# Mutating an antibody Fv against a pyridoxamine 5'-phosphate oxidase family protein

The target is a pyridoxamine 5'-phosphate oxidase family protein from Actinomycetes.

Target sequence: MQDERLTVIDPDECASLLRGSHLGRIALTDGDLPMILPVNFVVDDGDVVFRTSSGSLLAAAVAREPMAFEIDGIEARTRTGWSVLVRGHAQEVTDPAEVVRLEELELVPWAPGDRPHYIRVSAAQTSGRRITVPPVPSEYWG

Starting Fv: VH: EVQLVESGGGLVQPGGSLRLSCAASGYTFTNYAHHWVRQAPGKGLEWVARVIPNPGRESYNQKFKGRFTLSVDNSKNTAYLQMNSLRAEDTAVYYCARYNLFWWGQGTLVTVSS VL: DIQMTQSPSSLSASVGDRVTITCRSSQSALASSGYNMLHWYQQKPGKAPKLLIYTANNLQSGVPSRFSGSGSGTDFTLTISSLQPEDFATYFCSQSSALGATFGQGTKVEIK

Co-folded model of the target and the binder:
């Protein structure tokens, strides 16, 4: 992969791509092994917020462990696409006033079932990369 | 200094229209849903509508859907309530509120009479 | 459609009295988050409503500790432990959700 096809997405576009998405992937360490789980999410003041049930995601958030969050889009025919990565520390949102606010922002899990816990990943780093189609030289028909 | 300032109220004849504004300052506008709640003279509180500014999703009390339209301008940190086909029973103080009705403006009076 | 009923609709009380207002909802206010989305407001004549209690039992910042809330599900209570002169007002309960809000009809607390 050449550097001229791989470009950095600026912070404003990263924020726009995050707000335009509704499903991402959260990564954490579970014991001594990595785990990746899909989550529905919203962006709140640059942070990623999602809901979960009891389990490894909740345990990691209570412990304030680091997490990574990723979204992407691809076009396989052209082998182009983009990704946005958020890295930070997790925490459970336990303030009832903040839970009320976040629920009002329509963070509703798509899957039915009990996901009563709100988890915030405080974005310490947000980065994005894009793979583009190289330009076709105009001299071919010139 | 969080502020919510309503404007656009006034006297209008039945069948007329008004647009109310809720100008926000002192906070990140797009982090909060914004509501309109009204109160007729001597009466209780009635929820009218709510907007989530990003991506601009709206929810209405069905009593008003079709006559009242809510919108936002994120660049001006302002929510709007467009009221059409006004009736005498729409006479009320209209409040803007945010954060699931935690914080309220001072209201703007709409009077619908001939 | 959620129906919310407050009791009483009005009451007369003296400074220092304990005042209790109830709110009953036709649908449970308990959200999947585990919080009851039931809130209490005070309104004085000519003024906007002011939040007192959120999520049934949490006191809003700056609200005196004589105010408290209790209840779960469909039945909720606002208590003023020792009524003060500034507490003569109308009180509303509200149930909220992602789809909107519903208010009770109000309870007017008057000086006896």
């Amino acid at each position: 992969m050449q550097d001229e096809r791989l470009t950095v997405i600026d912070p404003d576009e990263c924020a726009s791509l995050l707000r335009g998405s509704h499903l991402g992937r959260i990564a954490l360490t579970d014991g001594d092994l990595p785990m990746i789980l899909p989550v529905n999410f919203v962006v709140d003041d640059g942070d990623v917020v999602f809901r979960t049930s009891s389990g490894s995601l909740l345990a990691a958030a209570v412990a304030r462990e680091p997490m990574a969050f990723e979204i992407d889009g691809i076009e396989a025919r052209t082998r182009t696409g983009w990704s946005v990565l958020v890295r930070g520390h997790a925490q459970e949102v336990t303030d009832p006033a903040e839970v009320v606010r976040l629920e009002e922002l329509e963070l509703v899990p798509w899957a039915p079932g009990d996901r009563p816990h709100y988890i915030r990943v405080s974005a310490a780093q947000t980065s994005g990369r894009r793979i583009t189609v190289p330009p076709v030289p105009s001299e071919y028909w010139g | 200094e969080v502020q919510l300032v309503e404007s656009g109220g006034g006297l209008v004849q039945p069948g007329g229209s008004l647009r109310l504004s809720c100008a926000a300052s002192g906070y990140t506008f797009t982090n909060y849903a914004h509501h309109w709640v009204r109160q007729a003279p001597g009466k209780g509180l009635e929820w009218v509508a709510r907007v989530i500014p990003n991506p601009g999703r709206e929810s209405y009390n069905q009593k008003f859907k079709g006559r009242f339209t809510l919108s936002v301008d994120n660049s001006k940190n302002t929510a709007y309530l467009q009221m059409n086909s006004l009736r005498a029973e729409d006479t009320a103080v209209y409040y803007c509120a945010r954060y699931n009705l935690f914080w309220w403006g001072q209201g703007t009076l709409v009077t619908v009479s001939s | 459609d959620i129906q919310m009923t407050q009791s009483p609709s009005s009451l007369s009380a003296s400074v220092g009295d304990r005042v209790t207002i109830t709110c009953r909802s036709s649908q449970s206010a308990l959200a999947s988050s585990g919080y009851n989305m039931l809130h209490w407001y005070q309104q004085k004549p000519g003024k906007a409503p002011k939040l007192l209690i959120y999520t049934a039992n949490n006191l809003q910042s700056g609200v005196p500790s004589r105010f408290s809330g209790s209840g779960s599900g469909t039945d909720f209570t606002l208590t003023i432990s020792s009524l003060q002169p500034e507490d003569f007002a109308t009180y509303f309960c509200s149930q909220s959700s992602a789809l909107g809000a519903t208010f009770g009809q109000g309870t007017k607390v008057e000086i006896k």

All structures and binding outcomes here are computed predictions, with no experiment behind them.

## CDR-H3 and its neighbouring loops

The first mutant is H:R50Y + H:N100Y (H: and L: mark the sequentially numbered heavy and light chains; target residues have no prefix). H:R50 forms a salt bridge with E106, while H:N100 lies against V100 and E104. Predicted binding drops sharply. The mutant cannot be placed reliably on the target, perhaps because two new rings crowd the interface.

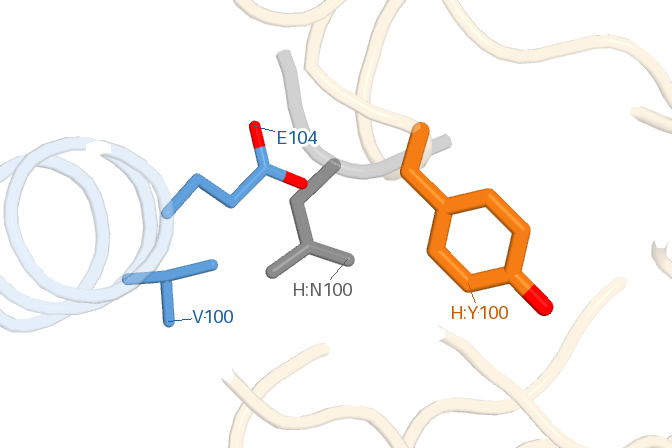
H:N100Y beside V100 and E104, with the old side chain gray, the new one orange and target residues blue. Throughout, dashed lines are the polar contacts of just the one model drawn; the text counts only contacts that most of the models share.

In H:Y32W + L:S32T + L:S33F, the original tyrosine rests on R101, L:S32 hydrogen-bonds to R51, and L:S33 grazes the surface around E103 and P116. Modelled binding worsens greatly. Again no dependable pose emerges. All three side chains grow, so crowding is plausible, though none can be singled out.

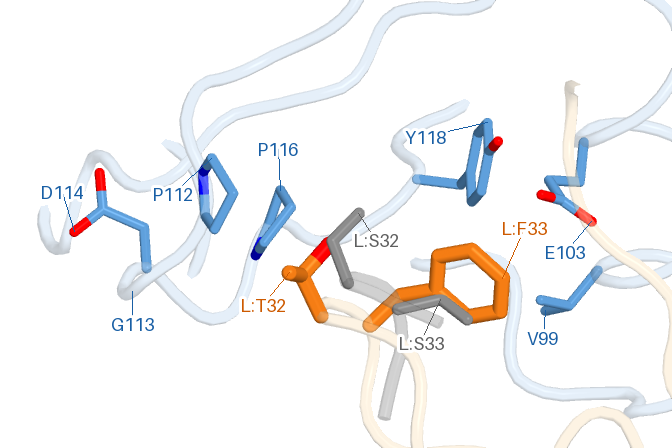
L:S33F and L:S32T with V99, E103, P116 and Y118.

Next comes H:Y99N + L:A31G. The tyrosine contacts A97 and R101 and hydrogen-bonds to E98 and the A97 backbone; the alanine just brushes E103. This Fv is predicted to grip more firmly and becomes the baseline. H:N99 keeps only the R101 contact, but hydrogen bonds appear elsewhere: H:N31 to D45, H:N100 to the V100 backbone, and the L:S32 backbone to E103. Smaller residues may let the neighbouring loops settle.

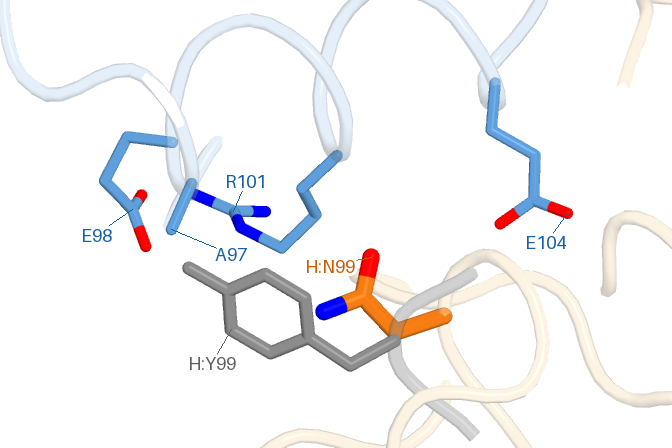
H:Y99N with A97, E98, R101 and E104.

H:R50G + H:N99D replaces an arginine now lying against E104 and the asparagine touching R101. The mutant is expected to bind about as avidly as the baseline, which is kept. Glycine makes no lasting contact, and aspartate stays on R101 but approaches E104. Attraction to one may offset repulsion from the other.

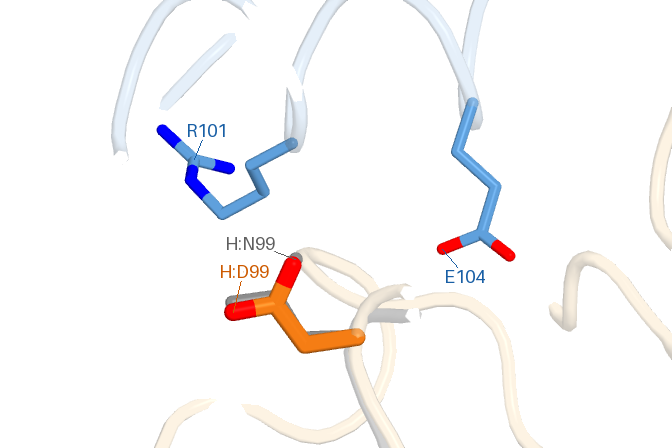
H:N99D with R101 and E104.

L:G31L + L:S33N + L:Y35I reworks CDR-L1, where the glycine skims E103, the serine hydrogen-bonds to it, and the tyrosine covers P96 and V99. The modelled Fv holds on about as tightly, so the baseline stays. Leucine meets E103, asparagine meets P116, and isoleucine still covers P96 and V99, suggesting that this patch needs a hydrophobic partner but not necessarily a ring.

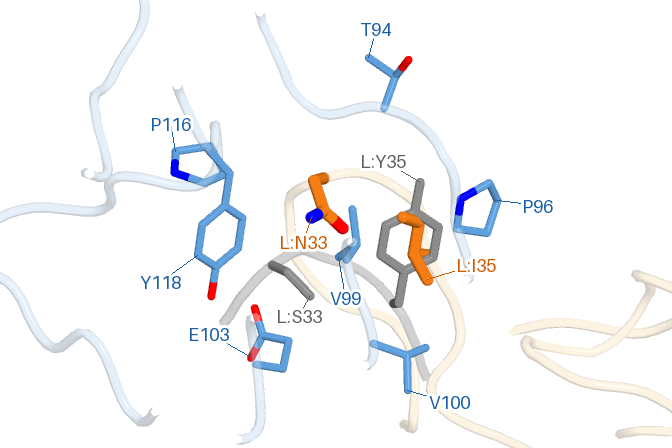
L:Y35I and L:S33N with P96, V99, E103 and P116.

H:N31A + H:N99K changes two asparagines, the first hydrogen-bonded to D45 and both touching R101. Predicted binding drops. Alanine keeps a backbone bond to R101 but loses D45, while lysine reaches A97 and forms a salt bridge with E98. H:N100 also loses its bond to the V100 backbone, so a long residue at H:99 may hinder its neighbour, as tyrosine seems to.

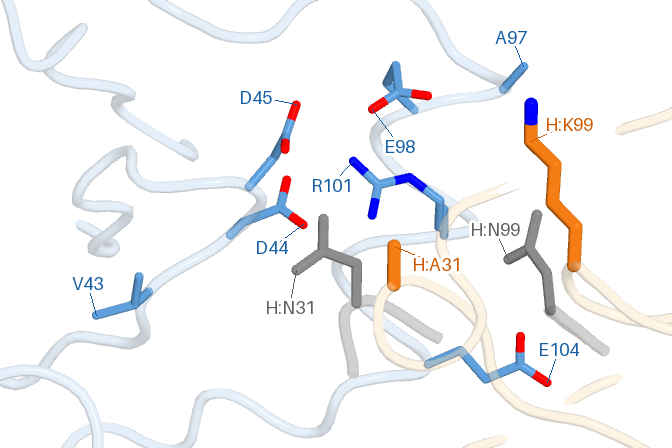
H:N31A and H:N99K with D45, A97, E98 and R101.

## Along the target helix from P96 to E106

In H:R50A + L:Y35D, the outgoing arginine leans on E104 and the tyrosine on P96 and V99. Computed binding worsens severely, leaving no trustworthy pose. Since glycine at H:50 is tolerated in an earlier mutant, the likelier cause is a carboxylate facing the hydrophobic patch.

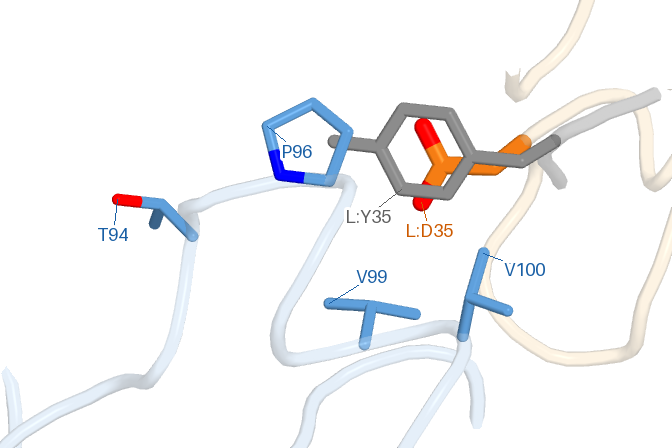
L:Y35D with T94, P96, V99 and V100.

H:T30D + H:I52L alters a threonine with no persistent contact and an isoleucine against L105. The predicted grip is about as firm, and neither mutation is kept. Aspartate finds no partner and leucine still meets L105, as one might expect of a conservative hydrophobic swap.

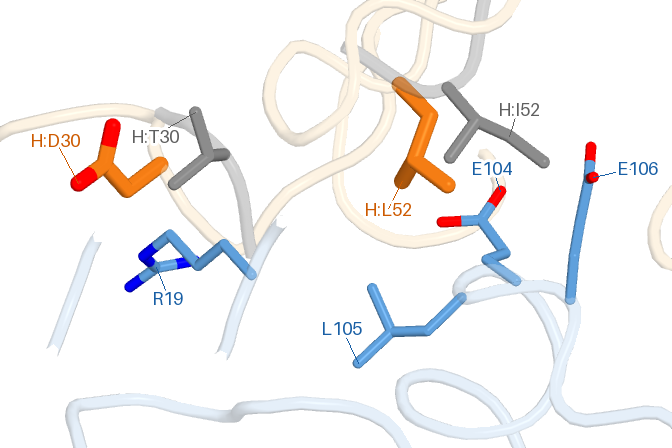
H:I52L and H:T30D with R19, E104, L105 and E106.

H:H35D + H:R50K + L:S33V changes the partners of two glutamates: histidine hydrogen-bonds to E104, arginine lies against it, and serine hydrogen-bonds to E103. This mutant is expected to bind far less avidly. Lysine gains a salt bridge with E104, and valine nestles against V99, P116 and Y118, but both hydrogen bonds go. Replacing a partner of E104 with a like charge probably costs most.

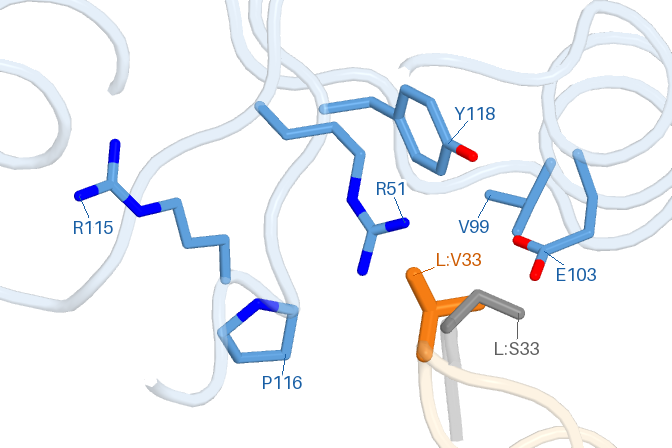
L:S33V with V99, E103, P116 and Y118.

## CDR-H2 and the light-chain rim

In H:R57F + L:S32N + L:S96L, the arginine hardly reaches E106, L:S32 hydrogen-bonds to R51 and E103, and L:S96 has no regular partner. The modelled Fv holds on more tightly and becomes the baseline. Phenylalanine finds L107, plausibly a useful hydrophobic match. Asparagine contacts R51 and W110 and bonds to the A111 backbone, while leucine only grazes E104. Their contributions cannot be separated.

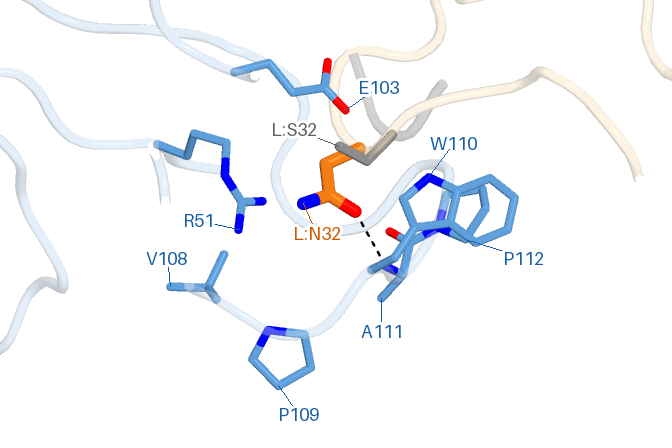
L:S32N with R51, E103, W110 and A111.

H:Y32A + H:N54Y + L:T55K replaces residues touching R101, R19 and V100, respectively. Predicted binding falls steeply. All three contacts survive, and lysine adds a salt bridge with E103, but the pose shifts: H:P53 leaves L105, H:P55 leaves L107, and H:N100 loses a hydrogen bond to E104. That displacement probably outweighs the new charge pair.

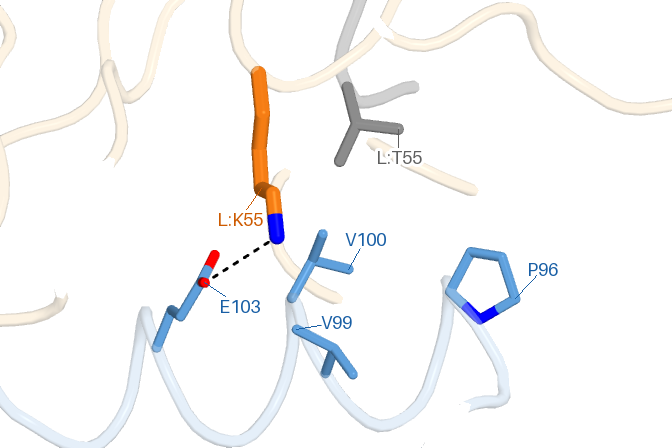
L:T55K with P96, V99, V100 and E103.

With H:P55R + L:Y54W, the starting points are a proline against L107 and a framework tyrosine over P96 and A97. Computed binding improves, and both mutations join the baseline. Arginine hydrogen-bonds to the target's H22 and to the backbone of L105 and E106, while tryptophan extends the ring's coverage to V100. Nearby, H:N54 gains a bond to the V43 backbone. Either the far-reaching donor or the broader ring could be responsible.

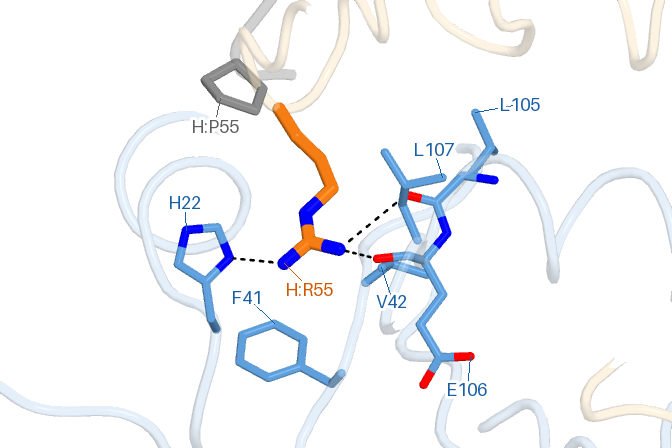
H:P55R with target residues H22, L105, E106 and L107.

H:N31Q + L:N32G changes one asparagine bonded to D45 and another whose backbone bonds to E103. The predicted grip is about as firm, so the baseline stands. Glutamine loses D45, while glycine keeps the E103 bond and adds a main-chain bond to G113. Loss and gain may cancel.

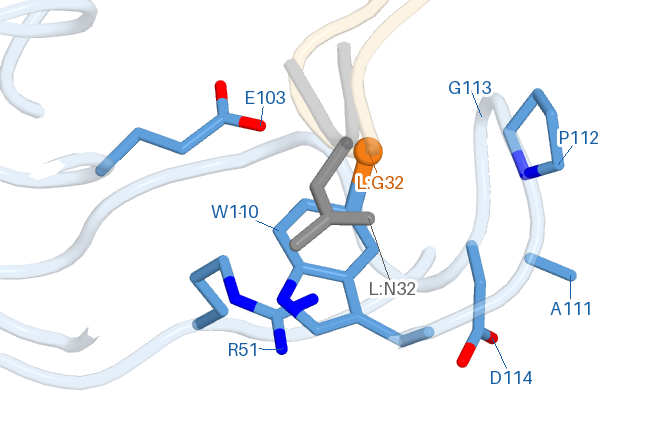
L:N32G with R51, E103 and G113.

H:R55L + L:T55N replaces the arginine bonded to H22, L105 and E106, and a threonine that now only skims V100. The mutant is expected to bind less avidly. Leucine rests against G20 and H22, and asparagine against V100. Leucine's side chain cannot reproduce the arginine's hydrogen bonds, a likely source of the loss.

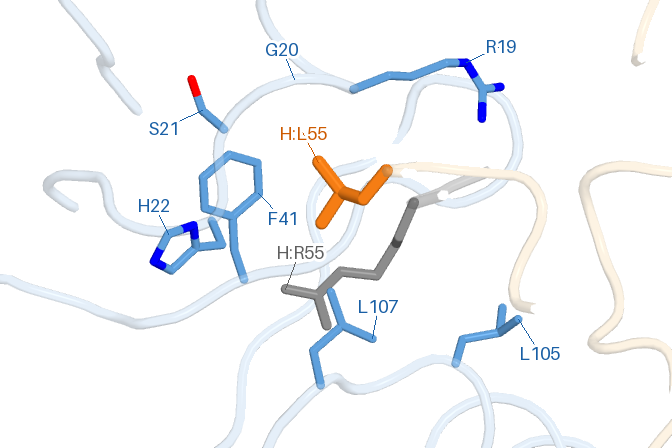
H:R55L with target residues G20, H22, L105 and L107.

In H:R50H + L:T55Y, the outgoing arginine now forms a salt bridge with E104, and the threonine lightly touches V100. The modelled Fv holds on far more loosely. Histidine makes no sustained contact, while tyrosine meets V100 and hydrogen-bonds to E103. The salt bridge may matter in this baseline, although an earlier one tolerates losing the arginine. Alternatively, bulk at L:55 may disturb the fit.

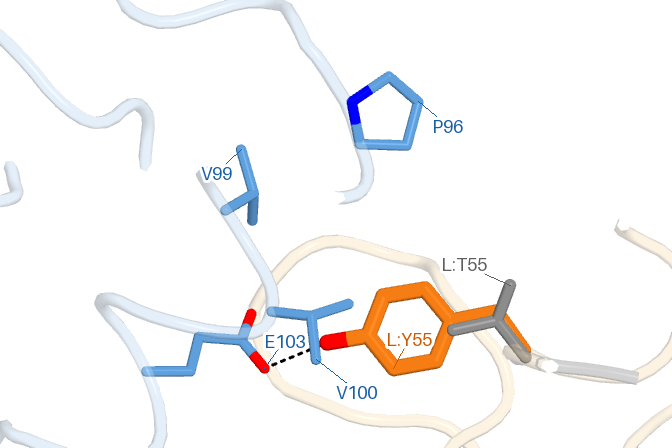
L:T55Y with P96, V99, V100 and E103.

## The interface as a whole

The best design carries H:P55R + H:R57F + H:Y99N + L:A31G + L:S32N + L:Y54W + L:S96L. It is predicted to bind far better than the starting Fv, with a confidently modelled interface.

Final Fv: VH: EVQLVESGGGLVQPGGSLRLSCAASGYTFTNYAHHWVRQAPGKGLEWVARVIPNRGFESYNQKFKGRFTLSVDNSKNTAYLQMNSLRAEDTAVYYCARNNLFWWGQGTLVTVSS VL: DIQMTQSPSSLSASVGDRVTITCRSSQSALGNSGYNMLHWYQQKPGKAPKLLIWTANNLQSGVPSRFSGSGSGTDFTLTISSLQPEDFATYFCSQLSALGATFGQGTKVEIK

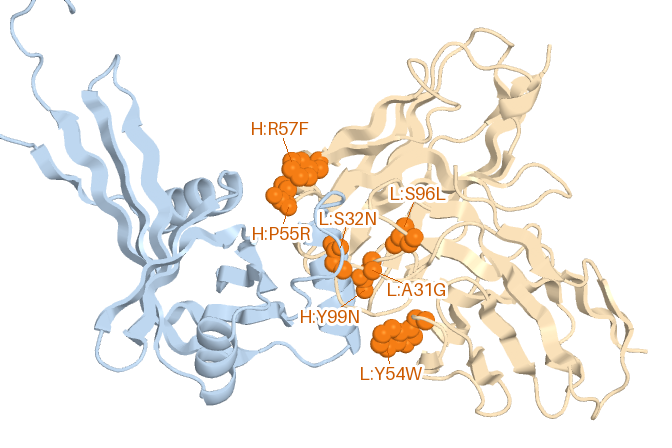
The final complex, with the target pale blue, the binder pale orange and side chains that differ from the start as orange spheres.

The predictions favor a binder that follows the changing chemistry along the target helix. Its hydrophobic end, P96, A97, V99 and V100, takes aromatic or aliphatic cover from L:Y35, L:W54, L:M37 and H:F102. Its glutamates take hydrogen-bond donors and positive charge: H:H35, H:R50 and H:N100 for E104, and L:S33 and the L:32 backbone for E103. Beside R101, the favored pairing is tyrosine at H:32 and a short polar residue at H:99. Around L105, L107 and H22, the models prefer hydrophobic residues at H:52 and H:57, with arginine at H:55 reaching the target backbone.

They disfavor acids at H:35 or L:35, hydrophobic replacements for L:S33, and larger residues at L:55, and a new salt bridge is no guarantee of a gain when existing hydrogen bonds are lost. Because every mutant combines mutations, each of these preferences remains an inference.